The target is a putative glycerol-3-phosphate cytidylyltransferase.

Target sequence: MKIGITFGVFDLLHAGHIMMLEEAKRNCDYLIVGLNTDPSEVFPEKNKPTQTIVERYIQLEGCRYVDEIVPYTSEQDLADIIQGMPIDIRIIGEEYRDKDFTGRQYCVDKGIEIYYNKRTHRFSSSGLRKVVAEKESDK

Starting binder sequence: MSYAERAEEKMERSLELFERFFERRLRSSSSSGGGDDNTRRFFARMFPRQISLFEDLIEELEEMEEEEEQ

Predicted complex (target, then binder):
């Protein structure tokens, strides 16, 4: 059984998130999602999620590609999950290919595969927010 | 079954996965004494933290369900 993991906030769950999770699930037999409780608690410059942790949990639990959800808050929590579970593959966005990120070296050192999700679709939370704002201003 | 009850079952499954991996690492590191100490220290710190995060999530789900049921 190949165990994969991906991490994120999954705020305002949209088609782009689902396509990314479907791509992740194609690379493993069991997909664990690390769900960030609130990135603004660790990085004050980041926005607090629009949805509560409960809303984001329920949305992910309803996604057929997600087999397990594990909460985390800090970058240390993220590193601990990677080291404390029998992970075979780490799935992360393509934009991180040329960046350092938490747990990267551990994955390299332990032979955990790193798969970079593609972002070739037009769906995004920012795009959704813009469309909503435009429709509200047209009222 | 409520969302809180399902989340509790998932927490139990997740902790079982962590525990089985802990046991596996102890067996593989038994030929290296330093590895055993590091493995034990890591999981001794990690388990309580993960349990706390799961308990917070379950509590929030229970609060939501109590508000819905009123």
């Amino acid at each position: 059984m190949k165990i994969g993991i991906t991490f994120g906030v999954f705020d305002l769950l949209h088609a782009g998130h689902i396509m990314m999770l479907e791509e992740a699930k194609r690379n493993c037999d069991y997909l664990i999602v690390g769900l960030n409780t609130d990135p603004s608690e660790v990085f004050p410059e980041k926005n607090k999620p629009t949805q509560t942790i409960v809303e984001r949990y329920i949305q992910l639990e309803g996604c057929r590609y997600v087999d397990e959800i594990v909460p985390y808050t800090s970058e240390q929590d993220l590193a601990d999950i990677i080291q404390g579970m029998p992970i075979d593959i780490r799935i992360i966005g393509e934009e991180y290919r040329d960046k350092d990120f938490t747990g990267r070296q551990y994955c390299v050192d332990k032979g955990i595969e790193i798969y970079y999700n593609k972002r070739t679709h037009r769906f995004s939370s920012s795009g959704l927010r813009k469309v909503v704002a435009e429709k509200e201003s047209d009222k | 079954m409520s969302y809180a009850e399902r989340a509790e079952e998932k927490m139990e499954r997740s902790l079982e996965l962590f525990e089985r991996f802990f046991e596996r690492r102890l067996r593989s590191s038994s030929s290296s004494g330093g590895g055993d100490d590091n493995t034990r220290r890591f999981f001794a710190r990690m388990f309580p933290r993960q349990i706390s995060l799961f308990e917070d999530l379950i509590e929030e789900l229970e609060e939501m369900e109590e508000e819905e049921e009123q």

Every structure and binding outcome described here was predicted by a model, and none was measured.

The first round made the mutation p.Phe43Asp in the binder's second helix, where phenylalanine lay against the target's Gly84. Compared with the starting design, the first reference, it was computed to be strongly unfavorable. The aspartate found no lasting partner, and the binder's neighboring Phe42 lost touch with target Asp80. Glycine leaves backbone exposed, which a broad ring can probably cover much better than a short, charged group.

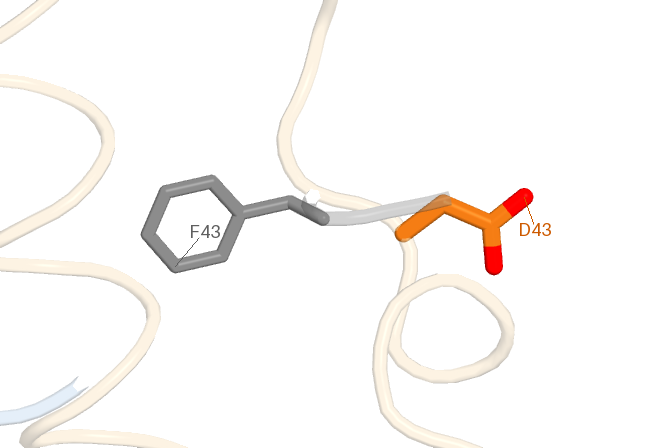
The p.Phe43Asp site, with no target residue near enough to draw; close-ups show old side chains in gray, new ones in orange and target residues in blue. These views use one predicted model apiece and draw its polar contacts as dashes; a bond that most other predictions lack is treated as absent in the text.

Round two tried p.Leu57Tyr at a second-helix leucine that rested on the target's own Tyr57. The computed effect was highly unfavorable. The model could no longer place the binder reliably, so the new contacts are unknown, but a long, hydroxyl-tipped ring may be too much for this space.

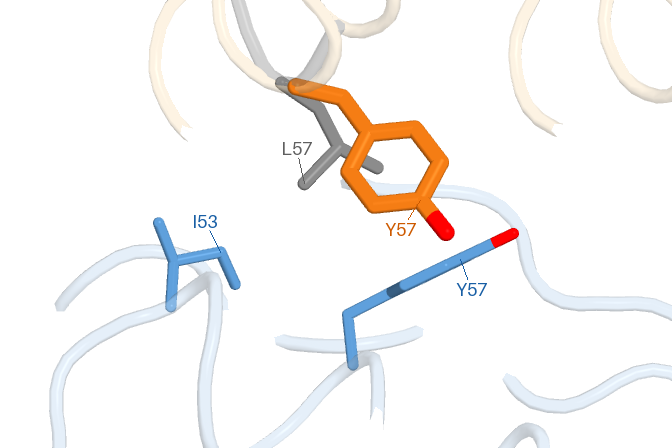
The p.Leu57Tyr variant laid onto the earlier pose, beside target Ile53 and Tyr57.

Next came p.Glu69Ala, near the binder's C-terminus, where the glutamate had no steady contact with the target. This was computed to be favorable, and the variant became the reference. Alanine made no lasting contact either, although the binder's Arg6 now leaned on target Glu61, and its Lys10 on target Tyr57 and Ile69. The benefit is presumably indirect: alanine suits helices, and removing a negative charge may help against an acidic surface.

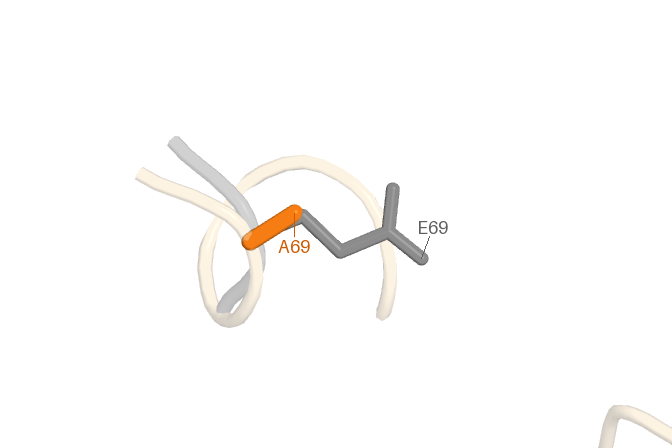
The p.Glu69Ala site, with no target residue close enough to show.

In round four, p.Phe21Leu altered a first-helix ring that spanned the target's Gly84, Met85 and Pro86, where a helix runs into a loop. It was computed to be very unfavorable. No dependable binding arrangement emerged. Leucine is hydrophobic too, which suggests that the size and flat face of phenylalanine matter here.

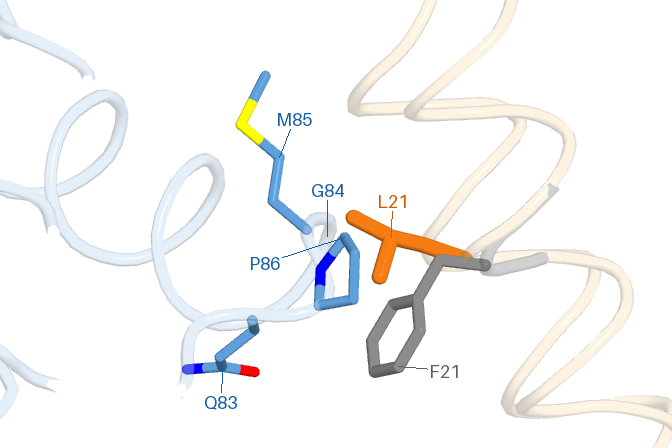
The p.Phe21Leu variant superposed on the earlier pose, with target Gln83, Gly84, Met85 and Pro86.

Round five combined p.Ala7Pro/p.Arg49Leu. The binder's Ala7, in the first helix, only grazed target Tyr57, while its Arg49, in the second, formed a salt bridge with target Asp77. Together they were computed to be strongly unfavorable, and the binder's position became uncertain. Proline disrupts helices and leucine cannot pair with a carboxylate, so either mutation could be responsible.

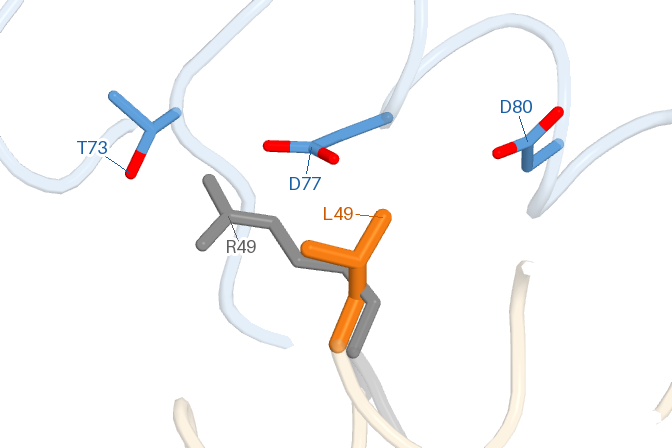
The p.Arg49Leu side chain laid onto the earlier pose, near target Thr73, Asp77 and Asp80.

The sixth round, p.Leu61Phe, enlarged a second-helix residue nestled against Val54, Tyr57 and Ile58 on a target helix. The change was computed to be roughly neutral, and the reference stayed. Phenylalanine kept the same partners, while the binder's Arg6 lost a salt bridge to target Glu61. This hydrophobic patch apparently has room for a ring without rewarding it.

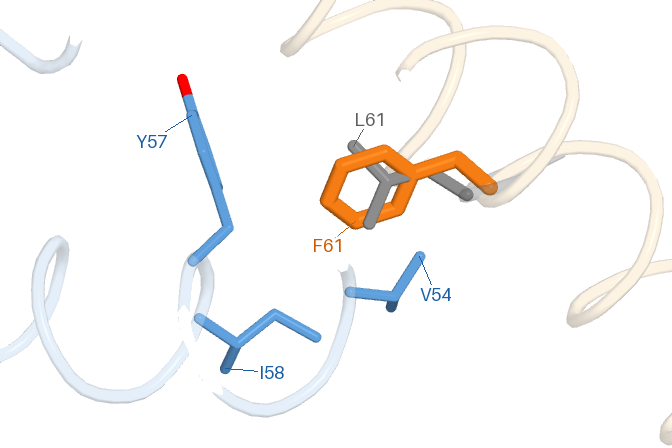
The p.Leu61Phe mutation against target Val54, Tyr57 and Ile58.

Round seven returned to the leucine resting on target Tyr57, with p.Leu57Phe. The result was computed to be unfavorable. The ring reached target Ile53 and Val54 as well as Tyr57, but the binder's Lys10 slipped off Tyr57 and its Arg6 left Glu61. Since both aromatic replacements fared worse than leucine, extra bulk here may disturb the fit of the neighboring helix.

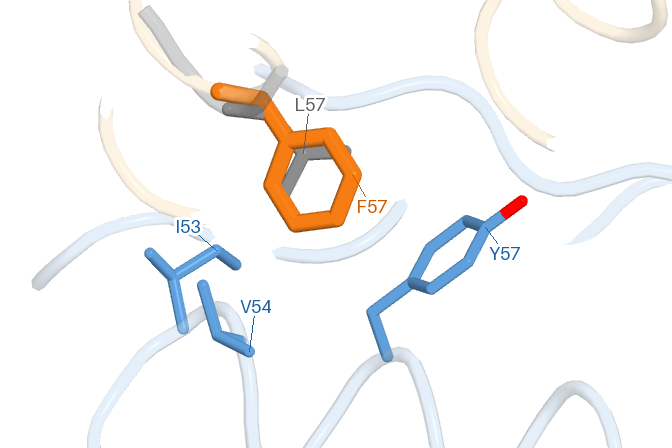
The p.Leu57Phe mutation among target Ile53, Val54 and Tyr57.

In round eight, p.Phe54Asp replaced a second-helix ring that sat on Val70 and Pro71 of a target strand. By computation this was severely unfavorable. The model gave no trustworthy placement for the binder. Aspartate probably both uncovers a nonpolar surface and brings a charge to a place where nothing can compensate for it.

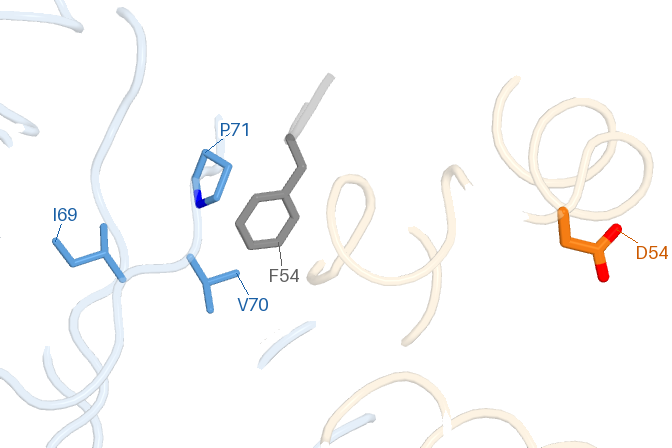
The p.Phe54Asp variant overlaid on the earlier pose, with target Ile69, Val70 and Pro71.

The ninth round tested p.Phe21Ile at the ring covering target Gly84, Met85 and Pro86. It was computed to be unfavorable by a wide margin. Isoleucine retained only Pro86, and at the far end of the helix the binder's Tyr3 and Arg6 let go of target Glu61. Together with the leucine result, this suggests that smaller aliphatic side chains cannot cover enough of the loop.

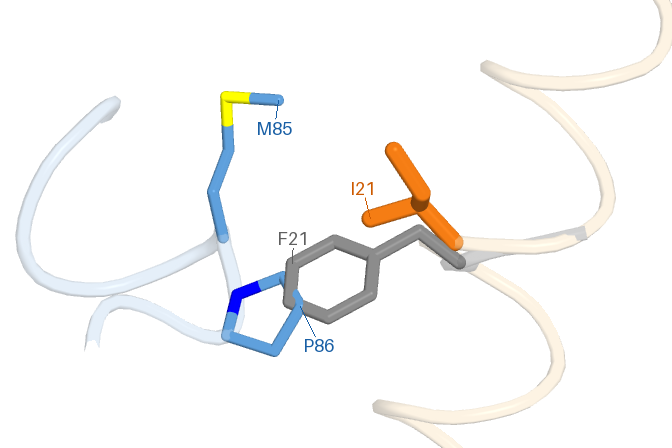
The p.Phe21Ile site, with the old binder laid onto the new pose beside target Met85 and Pro86.

Round ten paired two first-helix mutations, p.Ala7Gln/p.Phe18Leu. The alanine just brushed target Tyr57, and the phenylalanine touched target Ile81, Gly84 and Met85. The pair was computed to be unfavorable. Gln7 hydrogen-bonded to Tyr57 and reached target Glu61, but the binder's Lys10 and Arg6 lost their respective contacts with those residues. Leu18 fell short of Ile81. Crowding at one site or thinner coverage at the other could explain the decline.

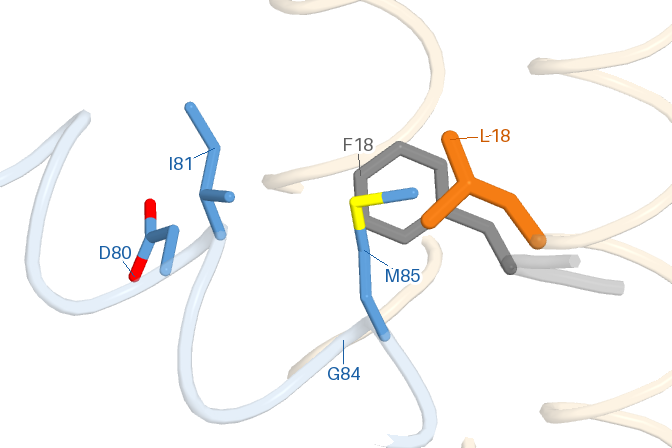
The p.Phe18Leu mutation near target Asp80, Ile81, Gly84 and Met85.

With p.Leu17Met, round eleven changed a first-helix leucine lying against target Met85. The computed outcome was unfavorable. The binder shifted on the target: methionine met target Met1 and Tyr30 instead, and the binder's Phe18 picked up target Glu68 and Val70. Compact, branched leucine may hold the helix in register better than a longer, more flexible chain.

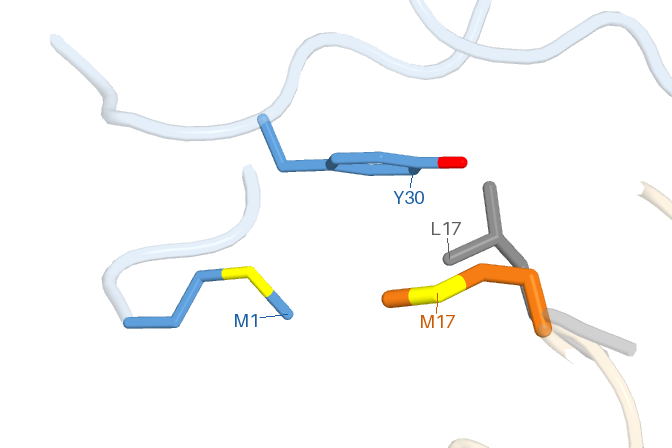
The p.Leu17Met site, with the old binder superposed on the new pose near target Met1 and Tyr30.

Round twelve introduced p.Arg13Leu, where the first helix formed a salt bridge with Glu68 on a target strand. This mutation was computed to be highly unfavorable. Leucine made only glancing contact with Glu68, and the binder's Phe18 and Gln50 both lost target Ile81. The missing charge pair is the likeliest cause, as a nonpolar side chain offers a carboxylate little.

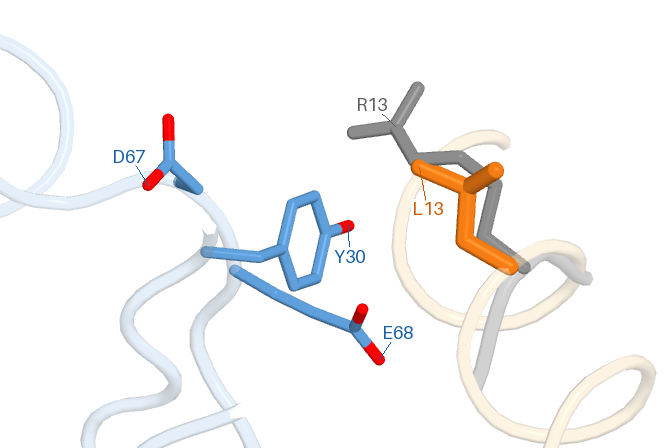
The p.Arg13Leu mutation facing target Tyr30, Asp67 and Glu68.

In round thirteen, p.Leu61Asp changed the leucine touching target Val54, Tyr57 and Ile58. The model computed a large unfavorable effect and could not settle on a binding arrangement. Phenylalanine had been tolerated here, so the position seems to need hydrophobic character more than one exact shape.

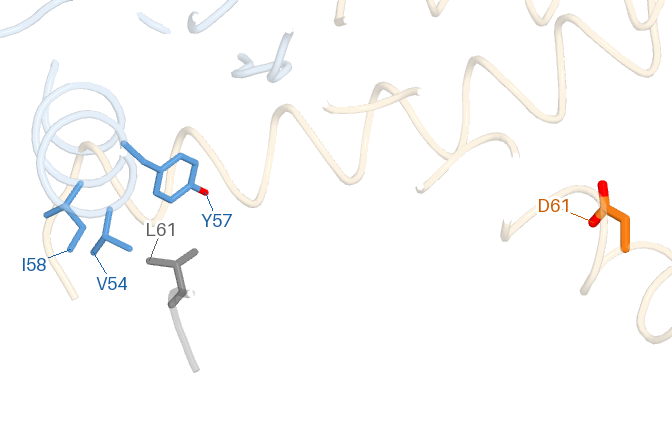
The p.Leu61Asp variant laid onto the earlier pose, with target Val54, Tyr57 and Ile58.

The fourteenth round made p.Met64Phe, late in the second helix, where methionine contacted target Val54. It was computed to be favorable and was carried forward in the new reference. The ring stayed on Val54. Elsewhere, the binder's Leu53 gained target Tyr72 and its Arg13 lay closer against Glu68, although its Leu61 lost Ile58. A broader, stiffer side chain may cover the edge of this hydrophobic patch more effectively.

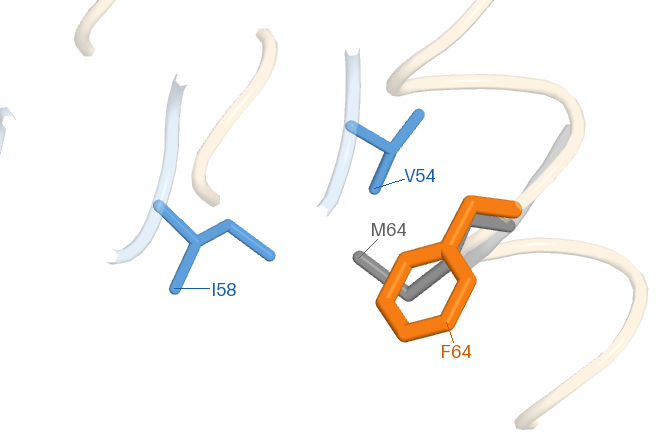
The p.Met64Phe mutation beside target Val54 and Ile58.

Round fifteen tried p.Ala7Met alone, at the alanine that skimmed target Tyr57. This was computed to be strongly unfavorable. Methionine pressed against target Tyr57 and Glu61, while the binder's Lys10 lost Tyr57 and its Arg6 lost Glu61, echoing the glutamine variant. A long side chain here probably competes with its neighbors. The broken Arg6 salt bridge is unlikely to be the whole story, since the neutral p.Leu61Phe lost it too.

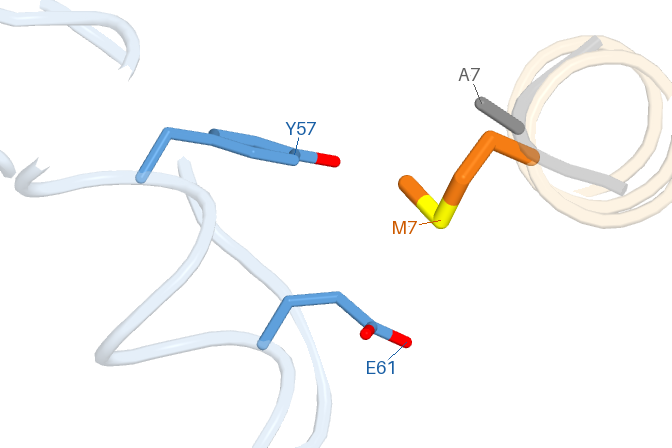
The p.Ala7Met site, with the old binder overlaid on the new pose near target Tyr57 and Glu61.

Round sixteen brought p.Lys10Arg/p.Met46Leu. The first-helix lysine touched target Tyr57, Glu68 and Ile69 and formed a salt bridge with Glu61, while the second-helix methionine lay against target Asp80. The combination was computed to be favorable, and both mutations entered the reference. Arg10 kept the lysine's partners, adding a hydrogen bond to Tyr57 and a salt bridge to Glu68. Leu46 remained on Asp80, and the binder's Phe18 lost target Ile81. Arginine's broad guanidinium group suits a site between acidic residues, but neither mutation was tested alone, so the credit cannot be assigned.

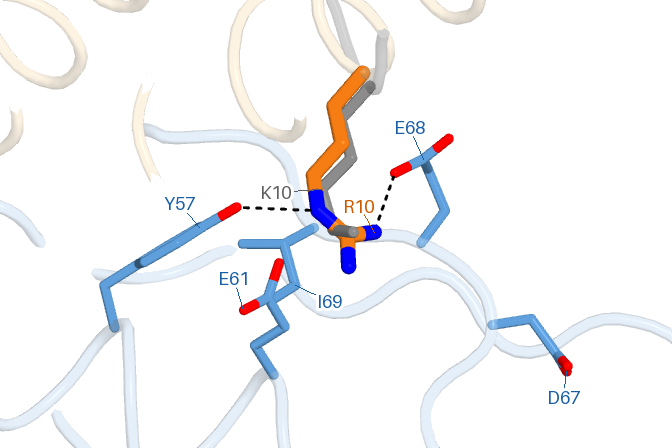
The p.Lys10Arg mutation amid target Tyr57, Glu61, Asp67, Glu68 and Ile69.

In round seventeen, p.Phe18Tyr added a hydroxyl to the ring now resting on target Gly84 and Met85. Its computed effect was essentially neutral, so the reference was retained. Tyrosine touched the same residues, suggesting that the ring does the work and the hydroxyl is merely accommodated.

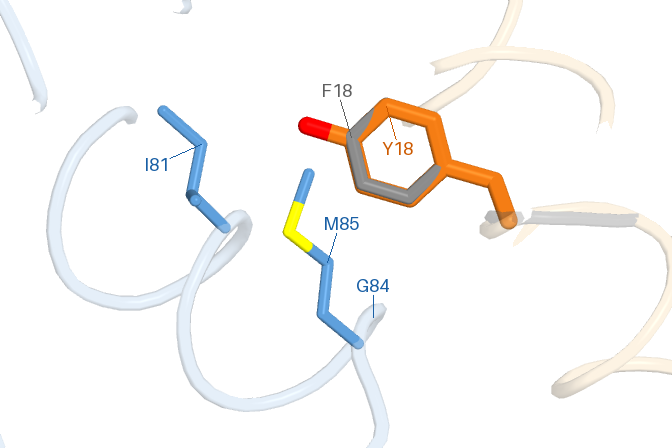
The p.Phe18Tyr mutation next to target Ile81, Gly84 and Met85.

The best design overall was the reference from round sixteen, carrying p.Lys10Arg/p.Met46Leu/p.Met64Phe/p.Glu69Ala. It was computed to be far more favorable than the starting binder, and its interface was predicted with confidence.

Final binder sequence: MSYAERAEERMERSLELFERFFERRLRSSSSSGGGDDNTRRFFARLFPRQISLFEDLIEELEEFEEEEAQ

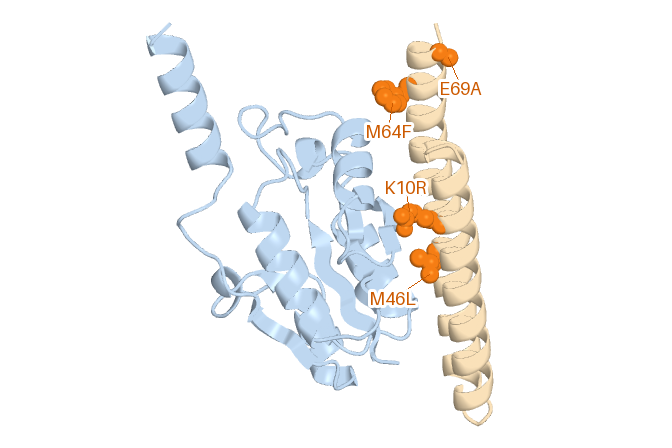
The final complex, with the target in pale blue, the binder in pale orange and side chains that differ from the start as orange spheres.

For this target, the predictions favor a pair of helices that cover its nonpolar patches and meet its acidic residues with positive charge. Aromatic rings suit the target's Gly84 to Pro86 stretch, with phenylalanine at binder positions 21 and 43, phenylalanine or tyrosine at 18, and leucine alongside at 17. The binder's Phe54 covers target Val70 and Pro71. Along the target helix bearing Val54 and Tyr57, the preferred binder residues are leucine at 57, leucine or phenylalanine at 61, and phenylalanine at 64.

The target's Glu61 and Glu68 are met by binder arginines at 6, 10 and 13, and its Asp80 and Asp77 by arginines at 45 and 49. Of these, only Arg13 was tested in isolation. Away from the interface, alanine is preferred to glutamate at binder position 69.

The predictions argue against putting aspartate in the hydrophobic contacts, shrinking the ring at binder position 21, placing a ring at 57, swapping leucine for methionine at 17 or removing the charge at 13. They also favor keeping position 7 small, since longer side chains there gained contacts of their own while their neighbors lost theirs.